Biochemist: The target is UDP-3-O-(3-hydroxymyristoyl)glucosamine N-acyltransferase from a Bacteroidales bacterium, possibly just one domain of it.

Target sequence: MEFTAPQIADFIQGTIVGDPSVKVKSFSKIEEGQPGTLSFLSNPKYNQYIYDCNASVILVNKDFEPEKEVKGTLIKVENAY

Starting nanobody, numbered sequentially along the chain: EVQLVESGGGLVQAGGSLRLSCAASGSTSIILNQRWYRQAPGKQRELVASIFLDGGTDYVDSVKGRFTISRDNAENTLYLQMNSLKPEDTAVYYCWDLRVDGTITYYWGQGTQVTVSS

Structural biologist: Every structure and binding outcome here is predicted from models of the complex, not measured.

Biochemist: The first candidate combines F52Q in CDR2 with I104M in CDR3. How does it compare with the starting design, our reference?

Structural biologist: Predicted affinity falls. In the reference, the binder's F52 lies against target F11, I12 and Q13. Its I104 nestles among target F3, V24, K25, S26 and L38, with a backbone hydrogen bond to K25. Losing an aromatic ring or a compact, branched side chain could each cost packing, but the candidate has no reliable pose to show which matters.

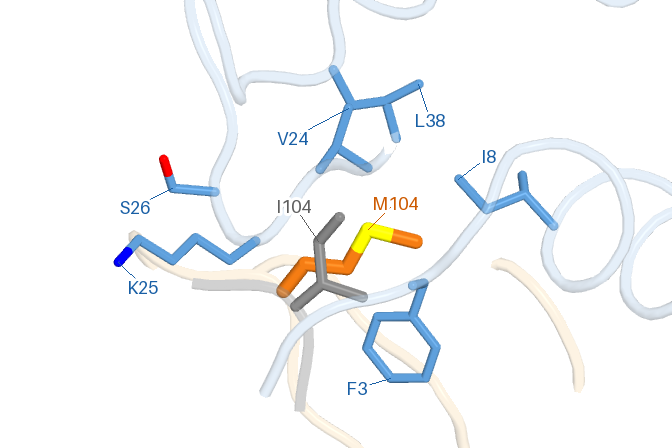
I104M among target F3, V24, K25, S26 and L38, with the old side chain gray, the new one orange and target residues blue. Each close-up shows one of several predicted models, with close polar atoms joined by dashes; the text follows the consensus of the predictions, so the two can differ.

Biochemist: What about D54A in CDR2 with I104G?

Structural biologist: The calculation strongly disfavors it, and its placement is uncertain. Alanine shortens the side chain that touches target E78, while glycine removes the one filling the space between target F3 and L38. I suspect the emptied hydrophobic site, though the pairing leaves that unproven.

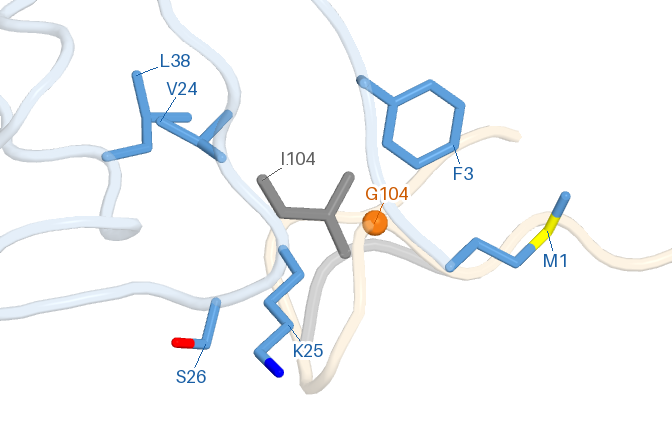
I104G overlaid on the reference pose, near target F3, V24, K25 and L38.

Biochemist: And F52W with G102Y in CDR3?

Structural biologist: That scores far below the reference. The binder's G102 makes a backbone-to-backbone hydrogen bond with target F27, a close approach that may leave no room for tyrosine. Tryptophan could also crowd the target's F11 to Q13 stretch. Without a trustworthy complex, I can't separate the two.

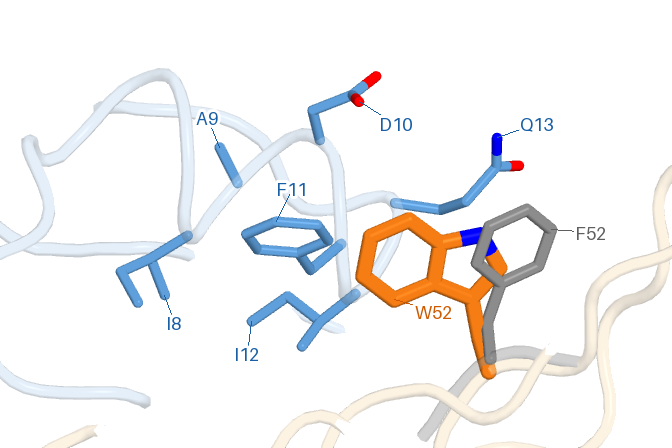
F52W overlaid on the reference pose, beside target F11, I12 and Q13.

Biochemist: What does R35F do, by CDR1?

Structural biologist: Predicted affinity drops sharply, and no dependable pose emerges. The binder's R35 rests against target F11, so another ring might seem a natural partner. But F11's helix also carries the acidic D10, and a flexible, positively charged side chain probably suits that mixed surface better.

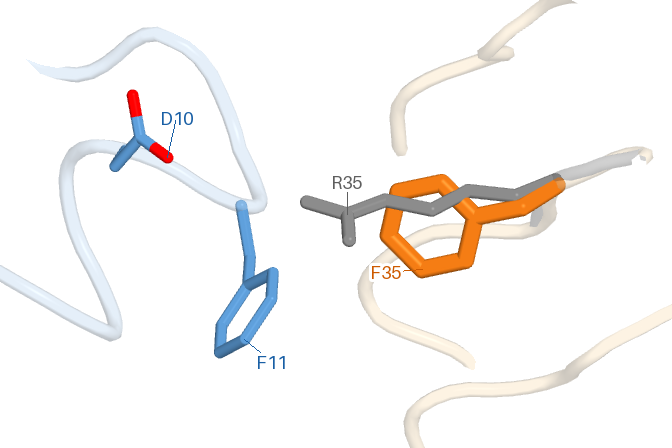
R35F overlaid on the reference pose, with target D10 and F11.

Biochemist: How do F52Y and D54N fare together?

Structural biologist: Predicted affinity rises, and this becomes the reference. Y52 keeps the ring's contacts with target F11, I12 and Q13. N54 shifts from target E78 to V77, and dropping a negative charge near that glutamate may relieve repulsion. Elsewhere, the binder's R35 gains a salt bridge to target D10, while its N33 loses a hydrogen bond to F11's backbone. The credit belongs to the pair.

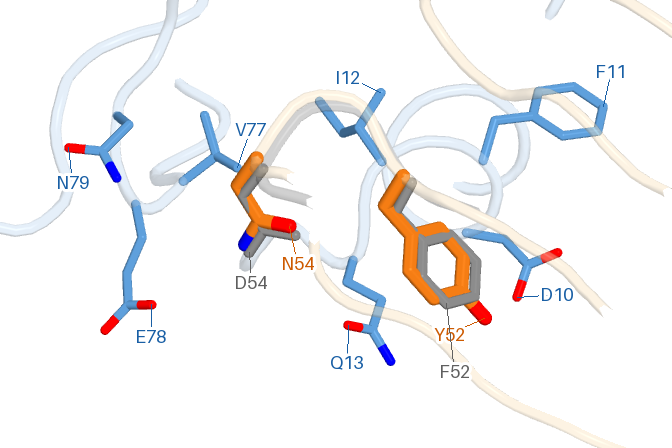
F52Y and D54N, with target F11, I12, Q13, V77 and E78.

Biochemist: What happens with L32Y in CDR1 and L98Y in CDR3?

Structural biologist: They score far below the new reference, with no convincing binding mode. The binder's L32 sits against target I12 and strand residue F40, and its L98 against target F3 and F11. Both leucines already meet hydrophobic partners, so bigger rings with polar tips may not fit.

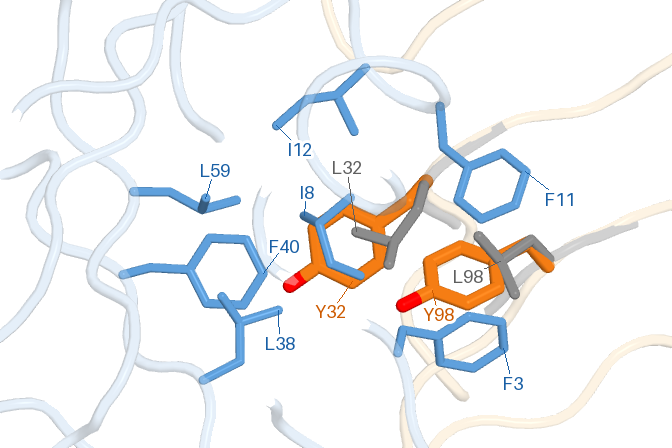
L32Y and L98Y overlaid on the reference pose, among target F3, F11, I12 and F40.

Biochemist: And Y106D, further along CDR3?

Structural biologist: It is heavily disfavored by the calculation. The binder's Y106 leans on target M1, and a short, charged aspartate offers methionine little nonpolar surface. That is a plausible cause, although the candidate's own pose is unreliable.

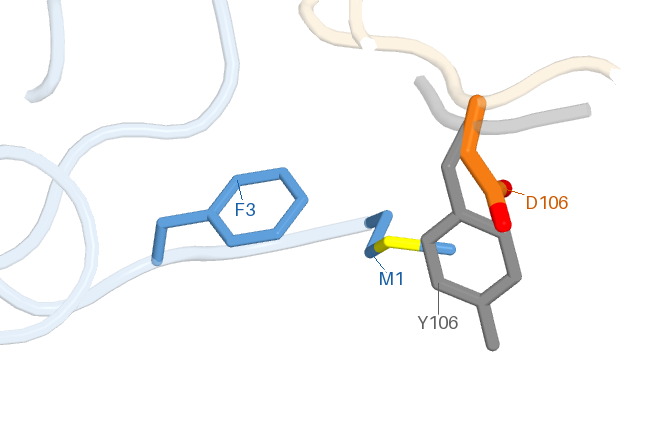
Y106D with target M1 and F3.

Biochemist: How about I104R with Y106R?

Structural biologist: Predicted affinity falls steeply, and the model cannot place the binder with confidence. One arginine replaces the isoleucine next to target F3 and L38, the other the ring against target M1. Burying charge in those greasy surroundings is likely costly, whichever mutation dominates.

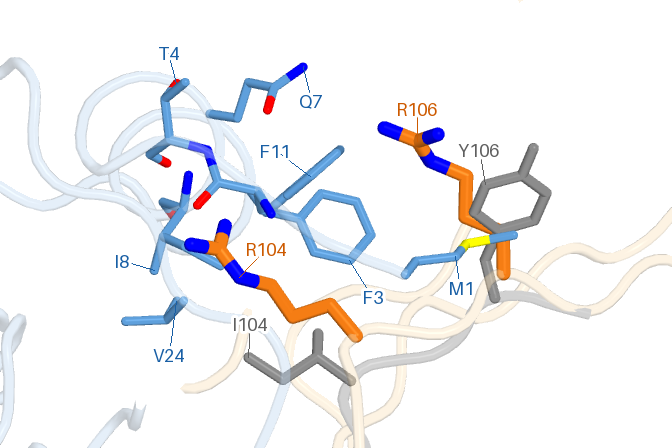
I104R and Y106R overlaid on the reference pose, near target M1, F3 and V24.

Biochemist: What about T105H, between those two positions?

Structural biologist: It scores about level with the reference, so T105 stays. Threonine only grazes target M1, whereas histidine settles against it, and the binder's Y106 also reaches target F3. The added contact brings no clear predicted gain.

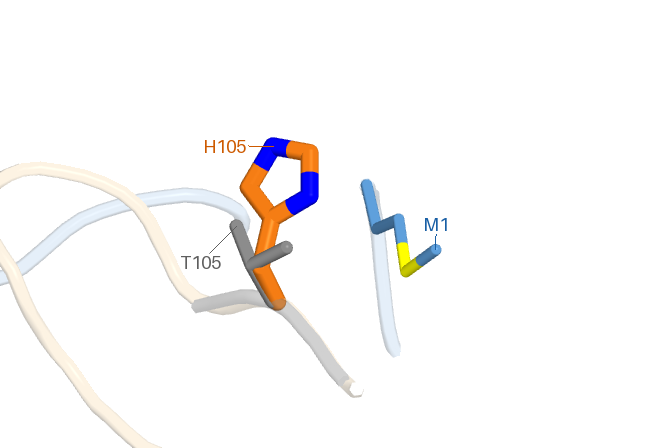
T105H beside target M1.

Biochemist: What does L98Y do alone?

Structural biologist: Predicted affinity plunges, with no credible pose. So this mutation is damaging even without L32Y. The space by target F3 and F11 seems to suit leucine's size and nonpolar character better than tyrosine's. Whether L32Y is tolerated remains open.

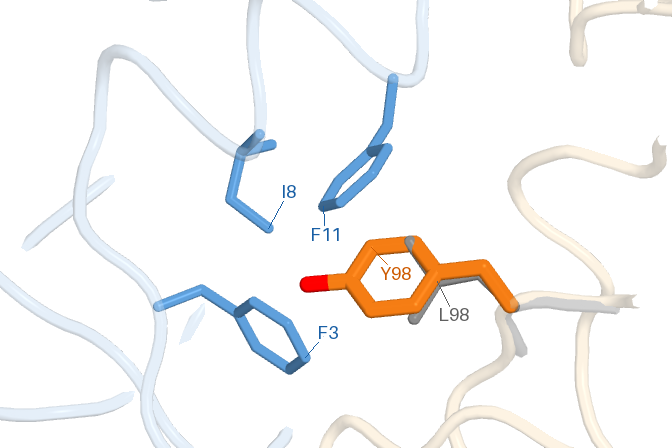
L98Y overlaid on the reference pose, near target F3, I8 and F11.

Biochemist: And N33F in CDR1?

Structural biologist: It lands far below the reference in the calculation, and its docking is uncertain. The binder's N33 touches target F11, which is also surrounded by binder R35, Y52, W96 and L98. There may be no room for another ring.

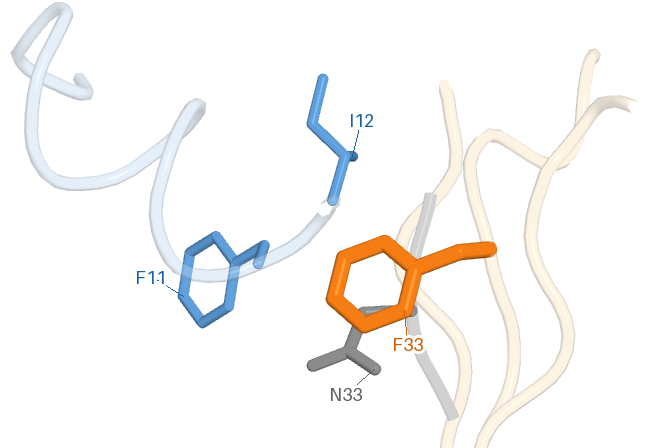
N33F with target F11 and I12.

Biochemist: How do G56S and D58T in CDR2 turn out?

Structural biologist: The calculation favors them, and both join the reference. G56 has no consistent target contact, but S56 hydrogen bonds to target Q13. Position 58 only brushes Q13, before and after, and the binder's Y106 picks up target F3. The new hydrogen bond is an appealing explanation, but removing the aspartate's charge could contribute too.

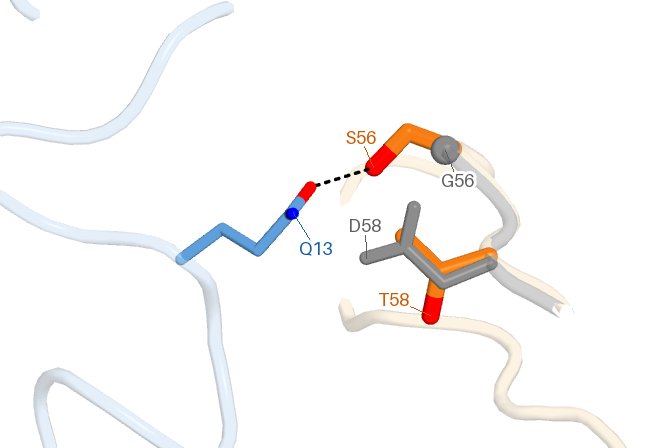
G56S and D58T near target Q13.

Biochemist: What about I104A?

Structural biologist: Predicted affinity falls a long way, and the pose is no longer well defined. Alanine can still make the backbone hydrogen bond to target K25 in principle, but cannot fill the space among target F3, V24 and L38. This mutation isolates position 104 and suggests that its hydrophobic bulk matters.

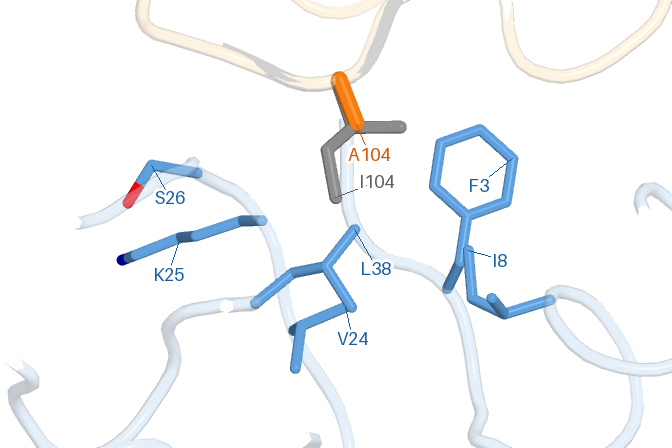
I104A among target F3, V24, K25, S26 and L38.

Biochemist: And I30L in CDR1?

Structural biologist: Predicted affinity is essentially unchanged, so I30 stays. Isoleucine contacts target F40, while leucine meets target F27 instead, and the binder's L32 loses touch with F40. It looks like one hydrophobic arrangement traded for a comparable one.

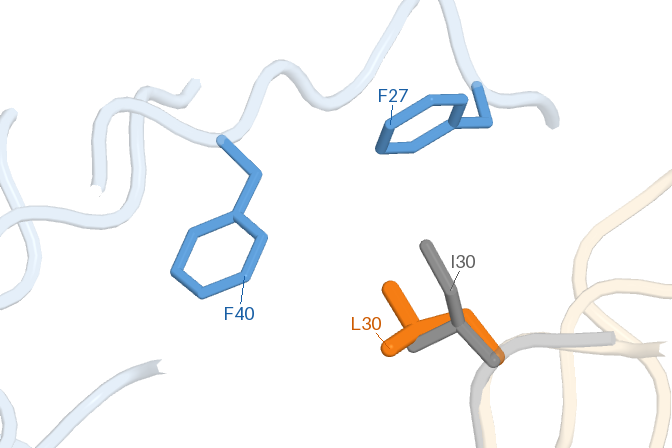
I30L with target F27 and F40.

Biochemist: What does T105D give?

Structural biologist: It scores above the reference and is carried forward. Where threonine only skims target M1, aspartate hydrogen bonds to its backbone. Since histidine's extra packing makes no clear difference, this position appears to reward a well-placed hydrogen-bond acceptor. Aspartate is disfavored just one residue along, at 106, so placement matters.

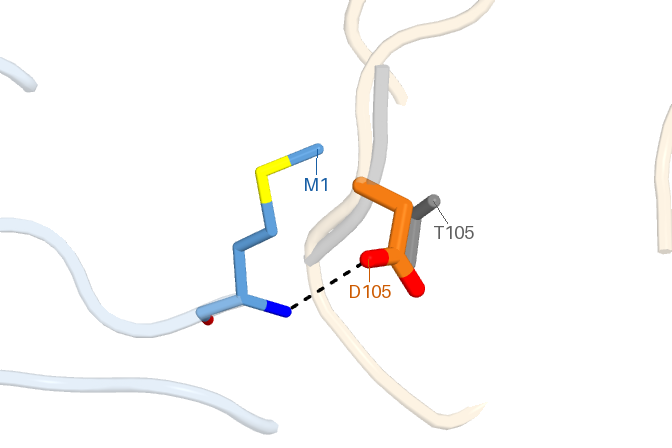
T105D beside target M1.

Biochemist: How about L98K with G102R?

Structural biologist: The pair is strongly disfavored by the calculation, which finds no settled pose. Lysine brings charge to leucine's place by target F3 and F11. Arginine adds bulk where the binder's backbone meets target F27. Either could be responsible.

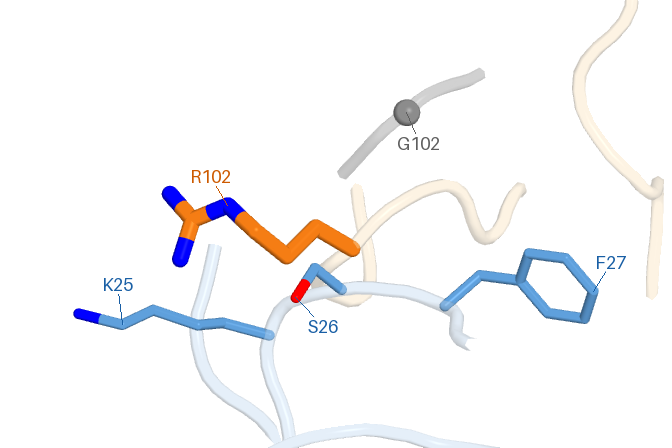
G102R overlaid on the reference pose, near target K25, S26 and F27.

Biochemist: Which design comes out best overall?

Structural biologist: The one carrying F52Y, D54N, G56S, D58T and T105D. It scores far above the start, with a confidently predicted interface. In this model, N54 hydrogen bonds to the backbone of target E78, I104 adds a backbone hydrogen bond with target M1, and R35 touches target F11 without the salt bridge to D10.

Its sequence: EVQLVESGGGLVQAGGSLRLSCAASGSTSIILNQRWYRQAPGKQRELVASIYLNGSTTYVDSVKGRFTISRDNAENTLYLQMNSLKPEDTAVYYCWDLRVDGTIDYYWGQGTQVTVSS

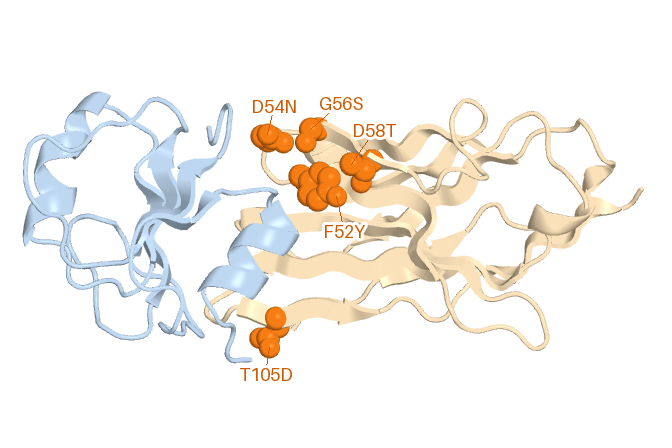
The final complex, with the target pale blue, the binder pale orange and side chains that differ from the start as orange spheres.

Biochemist: So what does this target want from a binder?

Structural biologist: The predictions favor keeping a closely fitted, largely hydrophobic core. That means binder I104 among target F3, V24 and L38, L98 against F3 and F11, and an aromatic Y106 over M1. Around target F11 they favor retaining N33 and R35, with phenylalanine or tyrosine at 52. Binder L32, W96 and V100 also supply contacts, and G102 bonds to target F27's backbone, though none is tested alone. Position 30 accepts isoleucine or leucine.

The predicted gains come from polar adjustments around that core: D105 for target M1's backbone, S56 for target Q13 together with T58, and a neutral N54 near target E78 together with Y52. The calculations argue against shrinking 104, putting aspartate at 106, or adding rings at 33, 35 or 98. With only paired mutations as evidence, they also caution against positive charge at 98, 104 or 106 and bulk at 102.